Designing an antibody Fv against a DUF2917 domain-containing protein

Our target is a DUF2917 domain-containing protein from Betaproteobacteria: MELHLKAPLIALAPGEVIALDDVAGATIKPTRGTVWITEEGDTADFVLRPGERRVVQNEGRTVVQAIDCAWISIRESLPEAA

We start from this antibody Fv: VH: QVQLQESGPGLVKPSETLSLTCTVSGFSGDPYMLHWVRQAPGKGLEWLGVIGETGFTNYNTPFTSRLTISVDTSKNQFSLKLSSVTAADTAVYYCARNYFISFDHWGQGTLVTVSS VL: EIVLTQSPDFQSVTPKEKVTITCRASQSGITFNHWYQQKPDQSPKLLIKHSSLLMSGIPSRFSGSGSGTDFTLTINSLEAEDAATYYCQQLQSGSLTFGQGTKLEIK

The predicted pose of the binder on its target:
Amino acid sequence: MELHLKAPLIALAPGEVIALDDVAGATIKPTRGTVWITEEGDTADFVLRPGERRVVQNEGRTVVQAIDCAWISIRESLPEAA
Amino acid sequence: QVQLQESGPGLVKPSETLSLTCTVSGFSGDPYMLHWVRQAPGKGLEWLGVIGETGFTNYNTPFTSRLTISVDTSKNQFSLKLSSVTAADTAVYYCARNYFISFDHWGQGTLVTVSS
Amino acid sequence: EIVLTQSPDFQSVTPKEKVTITCRASQSGITFNHWYQQKPDQSPKLLIKHSSLLMSGIPSRFSGSGSGTDFTLTINSLEAEDAATYYCQQLQSGSLTFGQGTKLEIK
């Protein structure tokens, strides 16, 4: 299942987590605060600070956790013409 | 090479305030959250609360009226205060680092006994 | 509020046998399940993160699986040094819950 979002902004309380399922290709960007990102099946975890971004690499569950209060943008990459 | 060390008095009288410090060393500059977890003798692990580097906290519900967790980021020192203690608060108290949703580093723990 | 219930609470086991410990969440988890080992008079040690990923230095006889509300820790050929108490743990909305623990002893 593919996530279709147009620059939604999600507020996370300190330590709050959200789970995103089957969002490979989506871009996650914190606009305020710092978040941790973990993707199912991936041994590496990522810290994103404000202004940084990550494109989700894997299908399955992606978990985003706020270290402190954070606001994140989740954007789907636009499909390319074949 | 991250190291956590709990310190504080090992004996506290009933109705007084339990006060502990956790010092974090070997930190590489990556952000983390610091948790306090306790374990009564012969019992399981009980999460008390968490603090971020900017001082935001979240406490386990039974402790919200008695627990204060604080941080001095200039010293990488975290503090736990638990007020109005009783014998039920006798436990080994741990600080633990939250890195990527799990606790990858724990202090050695410090026993606090609540007794007259 | 999520409650994690482990089974069994206690088990006396023979070396070389397979041991299975379960962890059931009262609601579907938001995050992954983690497993910790605590030997007598020691701090807990993270064994498995994200339900199934072994931490560096943990013997391959340990494995984890599960999803949703049901998670399992397996020790495929128990060694004497595996006598310990095992805890599952999950994170939800900034709060943490541990299971009540499973104590394994060697016969």
């Amino acid at each position: 299942m593919e996530l279709h979002l147009k620059a939604p902004l999600i507020a996370l309380a300190p330590g709050e987590v959200i789970a995103l399922d089957d969002v490979a290709g989506a871009t996650i960007k914190p606009t305020r605060g710092t978040v941790w990102i973990t993707e199912e099946g991936d041994t590496a975890d990522f810290v994103l600070r404000p202004g940084e971004r990550r494109v989700v690499q894997n299908e399955g569950r992606t978990v985003v956790q706020a270290i402190d209060c954070a606001w994140i943008s989740i954007r789907e990459s636009l499909p390319e013409a074949a | 090479q991250v190291q956590l060390q709990e310190s504080g008095p090992g004996l506290v009288k009933p109705s007084e305030t339990l006060s502990l410090t956790c010092t974090v060393s070997g930190f590489s500059g990556d952000p983390y959250m610091l948790h306090w977890v306790r374990q009564a003798p012969g019992k399981g692990l009980e999460w008390l609360g968490v603090i971020g580097e900017t001082g935001f906290t979240n406490y386990n519900t039974p402790f919200t009226s008695r627990l204060t967790i604080s941080v001095d980021t200039s010293k990488n020192q975290f503090s736990l205060k638990l007020s109005s203690v009783t014998a039920a608060d006798t436990a080994v108290y741990y600080c633990a680092r939250n890195y990527f949703i799990s606790f990858d580093h724990w202090g050695q723990g410090t026993l606090v006994t609540v007794s007259s | 509020e999520i409650v994690l219930t482990q089974s069994p609470d206690f088990q006396s086991v023979t070396p070389k046998e397979k041991v299975t410990i379960t962890c059931r969440a009262s609601q579907s988890g938001i995050t992954f399940n983690h497993w910790y080992q605590q030997k007598p008079d020691q701090s807990p040690k993270l064994l498995i993160k994200h339900s199934s990923l072994l931490m560096s230095g943990i013997p391959s006889r340990f494995s984890g699986s599960g999803s949703g509300t049901d998670f399992t820790l397996t020790i495929n050929s128990l060694e004497a040094e595996d006598a310990a108490t095992y805890y599952c743990q999950q994170l939800q909305s900034g709060s943490l819950t541990f299971g009540q623990g499973t104590k394994l002893e060697i016969k």

Every structure and binding outcome here is a computational prediction, and none comes from a laboratory measurement. Antibody residues carry HC or LC for the heavy or light chain, and residues without a prefix belong to the target. Numbering runs sequentially along each chain.

The site is a face of strands bordered by loops. Trp36, Val17, Val63 and Ile67 offer nonpolar surface, mixed with polar Thr38 and Gln65 and charged Glu40, Asp45 and Arg61. The heavy chain starts out around Trp36 and Ile67, the light chain around Val17, Thr38 and Arg61. Each design is made from, and compared with, the best so far, which we call the parent sequence.

With HC Tyr32→Phe + LC Gly94→Leu, the binder is predicted to grip the target about the same. HC position 32, in CDR-H1, only grazes Trp36 with either ring. In CDR-L3, the leucine trades a backbone hydrogen bond with Gly15 for contact with Glu16, perhaps an even exchange. We keep the parent sequence.

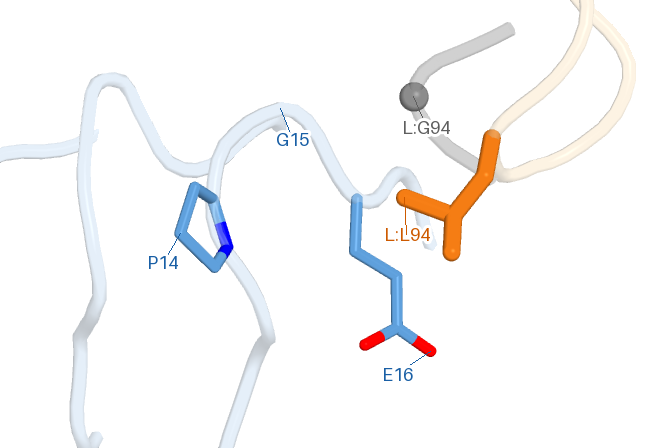
LC Gly94→Leu beside Pro14, Gly15 and Glu16, with the old residue gray, the new one orange and the target blue. These views use one predicted model apiece and draw its polar contacts as dashes; the text follows the consensus of the predictions, so the two can differ.

The HC Ile101→Leu + LC Leu53→Ile variant is a keeper, predicted to bind better. In CDR-H3, the new leucine holds on to Val63 and also reaches Thr38 and Gln65. In CDR-L2, the isoleucine firms up a glancing contact with Thr43. Moving a side-chain branch may improve the fit at either site, and both mutations go forward.

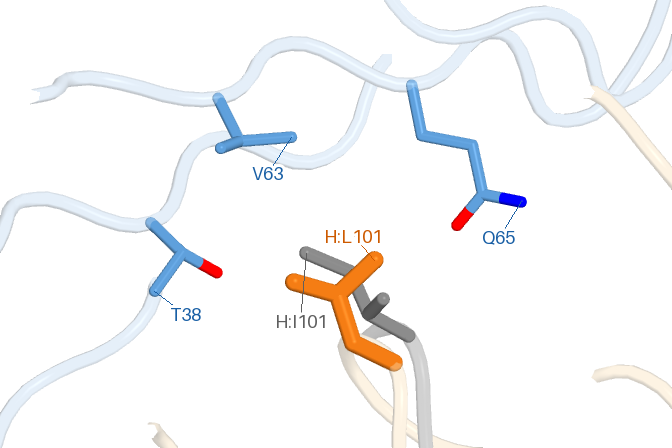
HC Ile101→Leu with Thr38, Val63 and Gln65.

Predicted binding strength for the HC Phe100→Trp + LC Thr31→Met variant is far lower than for the parent sequence. In the parent, HC Phe100 of CDR-H3 lies against Trp36, Asp45, Phe46 and Val47, while LC Thr31 of CDR-L1 meets Val17. Both replacements are larger, but the variant cannot be placed reliably on the target, so crowding is only a guess.

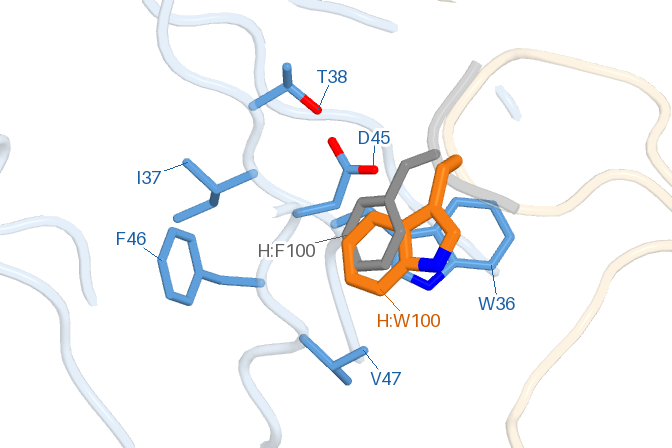
HC Phe100→Trp with Trp36, Asp45, Phe46 and Val47.

With HC Phe100→His + LC Phe32→Gln, computed binding comes out weaker than for the parent sequence. Histidine loses Val47. In CDR-L1, the ring of LC Phe32 spans Thr38, Glu40, Arg61 and Val63, a patch that glutamine only skims. Even charged side chains have carbon stems on which a ring can rest, and a flexible amide probably covers them less well.

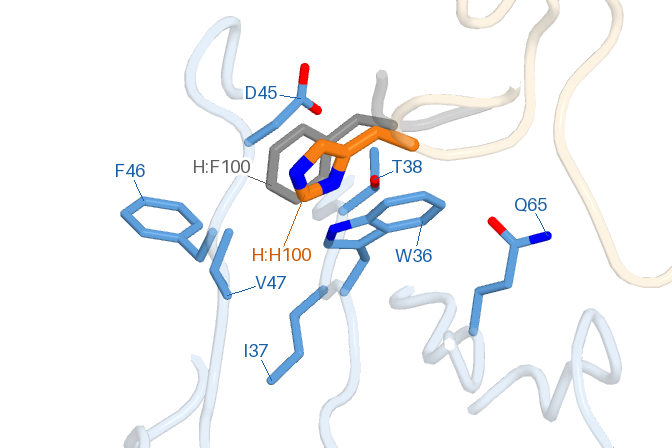
HC Phe100→His among Trp36, Asp45, Phe46 and Val47.

With LC Gly29→Tyr + LC Phe32→Ser installed, we expect an inferior binder. Neither new CDR-L1 residue stays in touch with the target, so the glycine's backbone hydrogen bond to Arg61 disappears along with the ring's contacts. Serine is probably too short, and replacing a flexible glycine may also reshape the loop.

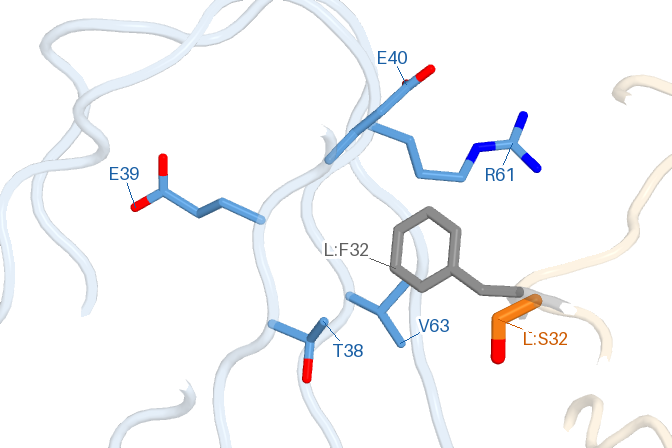
LC Phe32→Ser with Thr38, Glu40, Arg61 and Val63.

With HC Met33→Phe + LC Ile30→Val, the modelled grip on the target is worse. The new CDR-H1 ring adds Gly15 and Ile67 to methionine's contacts with Trp36 and Gln65. However, HC Phe100 loses Phe46, HC Leu101 loses Thr38, and the shorter valine in CDR-L1 slips away from Val17. A local gain may be costing fit elsewhere.

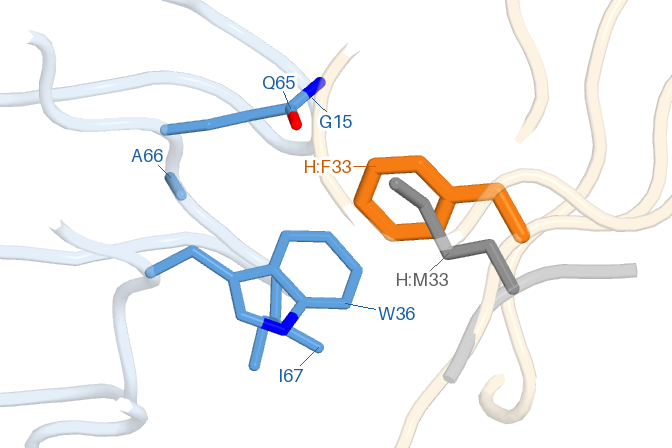
HC Met33→Phe beside Gly15, Trp36, Gln65 and Ile67.

Predicted binding strength for the HC Tyr99→Val + HC Phe100→Pro variant seems level with the parent sequence, which we retain. HC position 99 is peripheral before and after. Proline keeps Trp36 and Asp45 but gives up Phe46 and Val47, while HC Asn98 settles against Trp36 and may compensate. So, at least in this pairing, CDR-H3 can do without these aromatic rings.

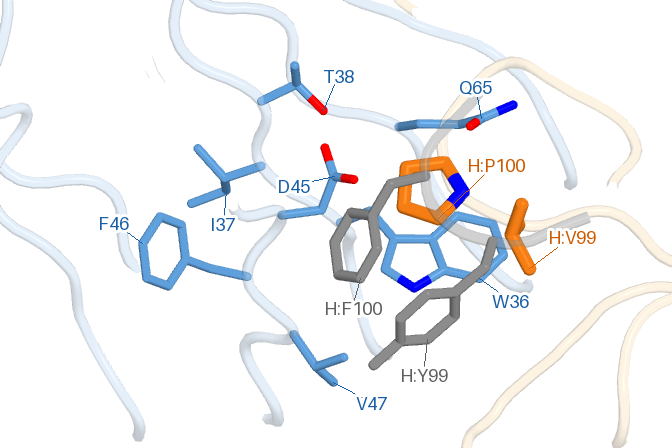
HC Tyr99→Val + HC Phe100→Pro near Trp36, Asp45 and Gln65.

With HC Phe100→Gln + LC His50→Thr, modelled binding comes out weaker. Glutamine leaves Trp36 and lies along Thr43, Ala44 and Asp45. In CDR-L2, threonine hardly reaches Thr38 and lacks histidine's hydrogen bond to Asp45, and the salt bridge from LC Lys49 to Asp45 goes too. Depriving that carboxylate of its partners plausibly adds to the loss.

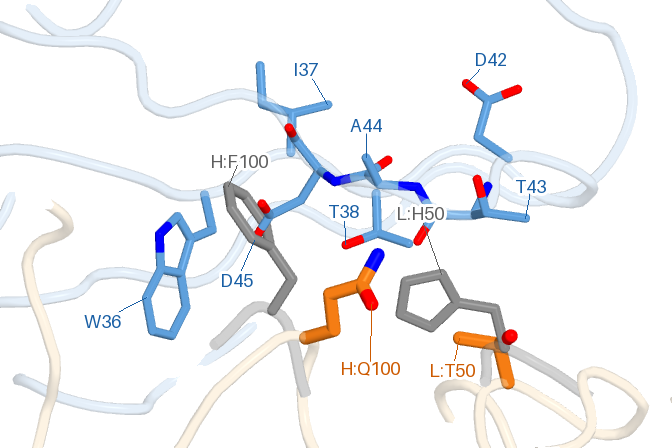
HC Phe100→Gln + LC His50→Thr with Trp36, Thr38, Thr43 and Asp45.

With HC Leu101→Ile + LC Phe32→Val installed, the prediction is an inferior binder. The restored isoleucine meets Thr38 and Gln65, with a backbone hydrogen bond to the latter, but leaves Val63. Valine keeps only a faint touch on Val63 from the ring's whole patch, and LC His50 loses its bond to Asp45. Both mutations uncover Val63, which may matter.

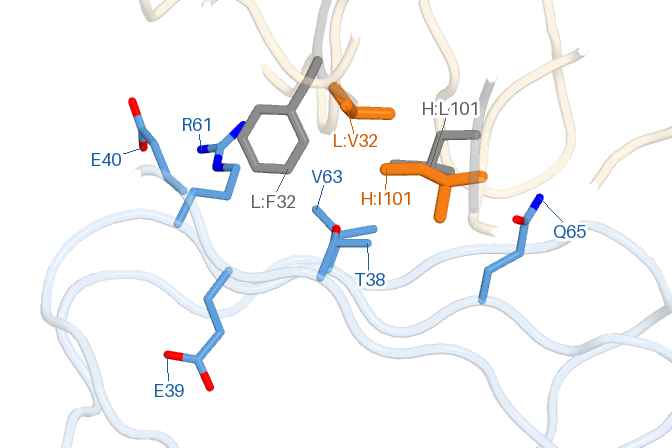
HC Leu101→Ile + LC Phe32→Val around Thr38, Val63 and Gln65.

The HC Met33→Leu + LC Thr31→Asp variant is one to keep, with better predicted binding. Leucine stays on Trp36 and exchanges Gln65 for Ile67, a natural partner for an aliphatic side chain. The aspartate leaves Val17 and only brushes Arg61 and Val63, so we cannot claim a salt bridge. Next door, LC Ile30 gains Ile18, Ala19 and a backbone hydrogen bond to Arg61. The benefit could come from either chain, and both mutations enter the parent sequence.

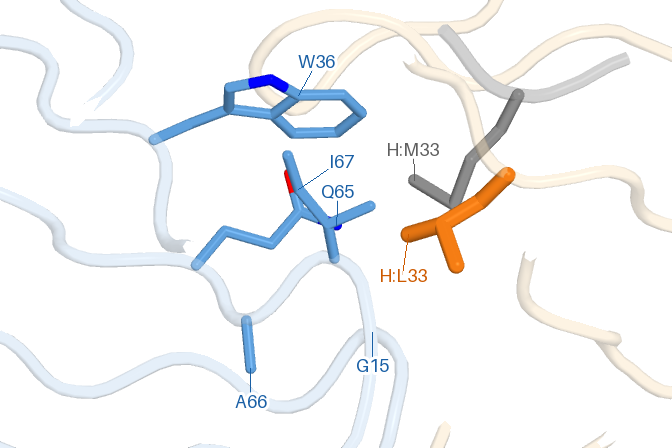
HC Met33→Leu with Trp36, Gln65 and Ile67.

Computed binding strength for the HC Phe100→Ile + LC Phe32→Tyr variant is far lower than for this new parent. Isoleucine loses Phe46 and Val47, and HC Leu101 loses Thr38. Yet tyrosine keeps the ring's contacts and adds hydrogen bonds to the backbone of Thr38, Glu40 and Arg61. Proline gave up the same contacts as isoleucine in a design that held level, so the contacts do not readily explain a drop this large.

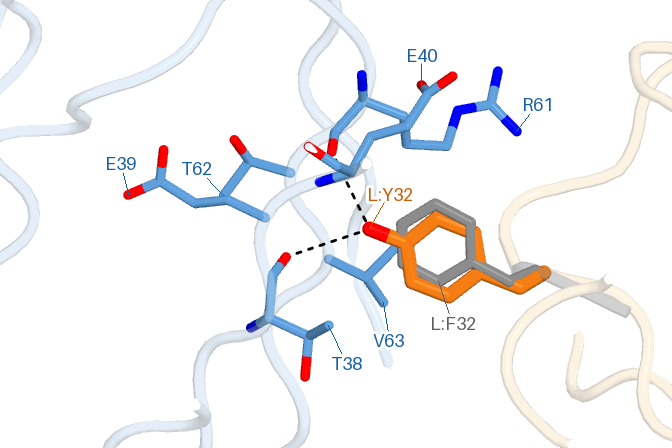
LC Phe32→Tyr among Thr38, Glu40, Arg61 and Val63.

With HC Pro31→Ile + LC Phe32→Gln, predicted binding comes out far weaker. HC position 31, in CDR-H1, meets Ile67 either way. Glutamine again makes only slight contact where the ring sat, and LC Ile30 loses its backbone bond to Arg61. The visible damage is in the light chain, though removing proline could also loosen CDR-H1.

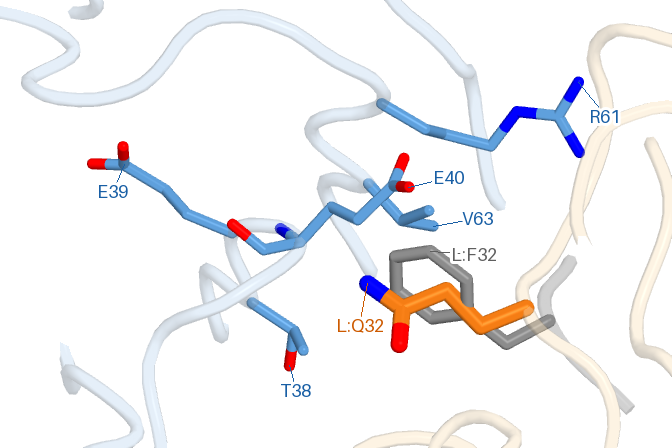
LC Phe32→Gln beside Thr38, Glu40, Arg61 and Val63.

With HC Phe100→Ser + LC Ser93→Lys installed, we expect a poorer binder. The new serine stays by Trp36 and hydrogen bonds to Thr38 and Asp45, but misses Phe46 and Val47. In CDR-L3, lysine forfeits a hydrogen bond to Glu16 and scarcely meets that residue. Opposite charges near each other do not guarantee a salt bridge.

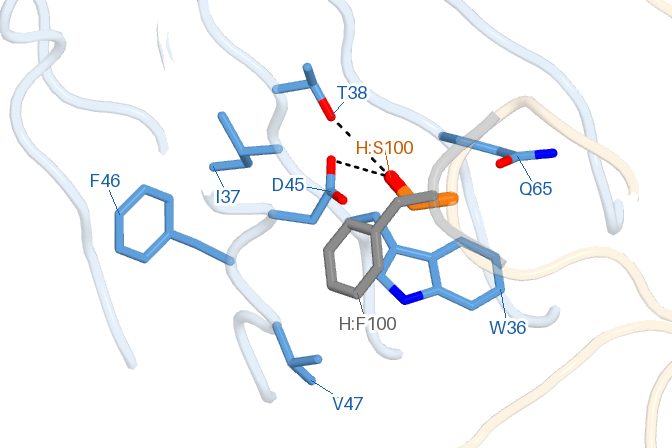
HC Phe100→Ser with Trp36, Thr38 and Asp45.

With HC Leu33→Ile + LC Phe32→Gly, the binder is predicted to grip far worse. Isoleucine preserves the contacts with Trp36 and Ile67, whereas glycine leaves the ring's patch empty. HC Leu101 also loses Thr38, LC Ile53 loses Thr43, and LC Ser93 loses its bond to Glu16. The missing ring is the likelier cause, perhaps because it helps seat the surrounding loops.

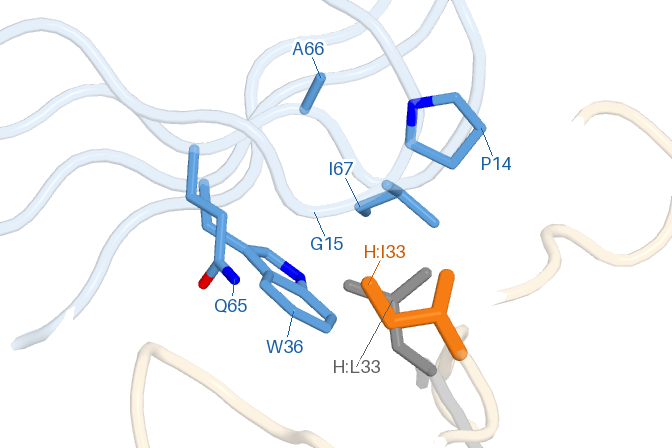
HC Leu33→Ile near Trp36, Gln65 and Ile67.

The HC Leu33→Asn + LC Phe32→Leu variant is one to drop, predicted to bind worse. Asparagine replaces nonpolar contact with Trp36 and Ile67 by a hydrogen bond to the Ile67 backbone. LC Leu32 keeps only Val63, which suggests that a hydrophobic side chain needs the breadth of a ring to cover this patch.

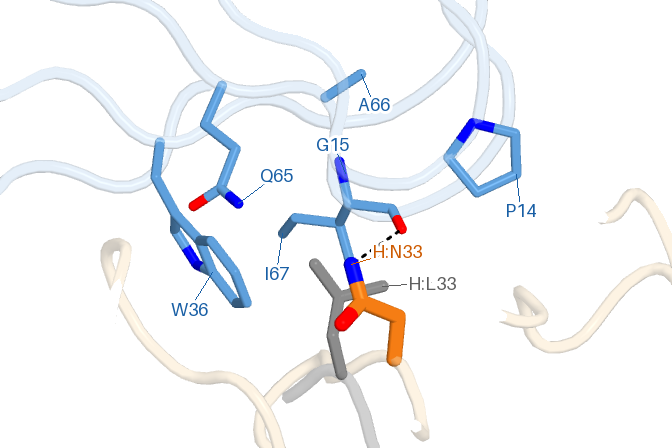
HC Leu33→Asn with Trp36, Gln65 and Ile67.

Modelled binding strength for the HC Pro31→Lys + HC Phe100→Trp variant seems lower than for the parent sequence. Lysine still meets Ile67, and tryptophan has the same partners as phenylalanine. The losses lie farther off: LC Ile30 leaves Ile18 and Ala19, and LC Ile53 leaves Thr43, although HC Asn58 gains Ala13. The extra bulk may shift how the whole Fv sits.

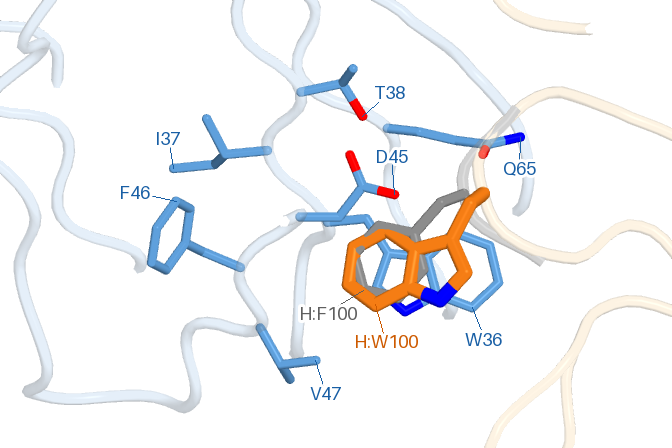
HC Phe100→Trp among Trp36, Asp45, Phe46 and Val47.

With HC Asn58→Trp + HC Asn98→Tyr, computed binding comes out weaker. The CDR-H2 tryptophan remains at the fringe, near Pro14. In CDR-H3, tyrosine leans on Trp36 and Gln65 but sacrifices asparagine's hydrogen bond to Gln65, and HC Leu101 loses both its backbone bond and its packing there. Gln65 appears better served by a small polar partner.

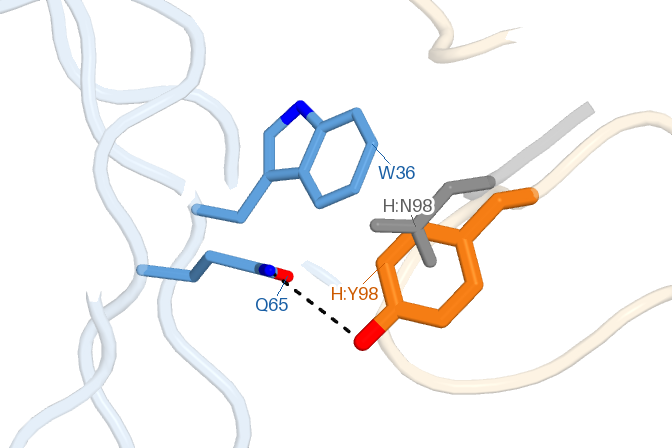
HC Asn98→Tyr beside Trp36 and Gln65.

With LC Ile30→Val + LC Asp31→His installed, the prediction is a superior binder, and both mutations are kept. Valine moves from isoleucine's Val17, Ile18 and Ala19 to Ala19, Leu20, Asp21 and Arg61. Hydrogen bonds to Arg61 now come from LC Ser51 and the backbones of LC His31 and LC Gly66, in place of LC positions 29 and 30, and LC His50 regains Asp45. These gains apparently outweigh the loss of Val47 by HC Phe100 and of the Glu16 bond by LC Ser93. The same valine appeared in a weaker design earlier, so a pair's outcome need not describe each member.

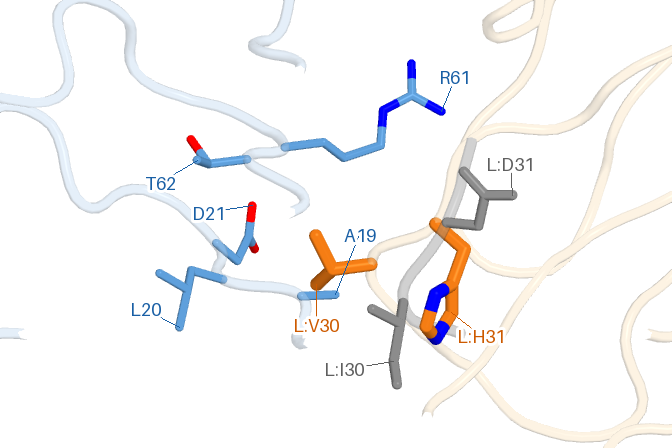
LC Ile30→Val + LC Asp31→His with Ala19, Leu20, Asp21 and Arg61, the old binder overlaid on the new pose.

That design is the best overall, with a confidently modelled interface and far better predicted binding than the start. It carries HC Met33→Leu + HC Ile101→Leu + LC Ile30→Val + LC Thr31→His + LC Leu53→Ile.

Here is its sequence: VH: QVQLQESGPGLVKPSETLSLTCTVSGFSGDPYLLHWVRQAPGKGLEWLGVIGETGFTNYNTPFTSRLTISVDTSKNQFSLKLSSVTAADTAVYYCARNYFLSFDHWGQGTLVTVSS VL: EIVLTQSPDFQSVTPKEKVTITCRASQSGVHFNHWYQQKPDQSPKLLIKHSSILMSGIPSRFSGSGSGTDFTLTINSLEAEDAATYYCQQLQSGSLTFGQGTKLEIK

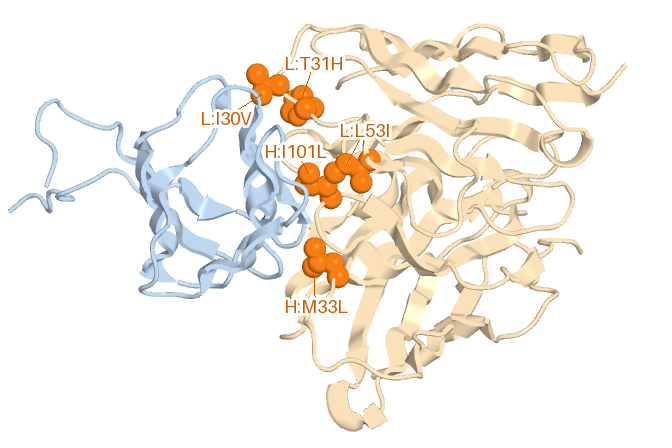
The whole final complex, with the target pale blue, the binder pale orange and side chains that differ from the start as orange spheres.

So what does this target want? The mutations all came in pairs, so preferences at single positions remain inferences. The predictions most consistently favor phenylalanine at LC 32, spread over Thr38, Glu40, Arg61 and Val63. Every design replacing it fares worse, even with tyrosine. They also favor leucine at HC 33 against Trp36 and Ile67, and at HC 101 against Thr38, Val63 and Gln65, the latter alongside isoleucine at LC 53. Phenylalanine is the safest choice at HC 100, by Trp36 and Asp45, where only proline, paired with HC Val99, holds level.

Around that core, the predictions favor polar partners: HC Asn98 for Gln65, LC Lys49 and LC His50 for Asp45, and a light chain that hydrogen bonds to Arg61, as it does with LC Val30 and LC His31. They argue against added aromatic bulk at HC 33, 98 and 100, against stripping Asp45 of its partners, and against giving up nonpolar contact in the core for a new hydrogen bond.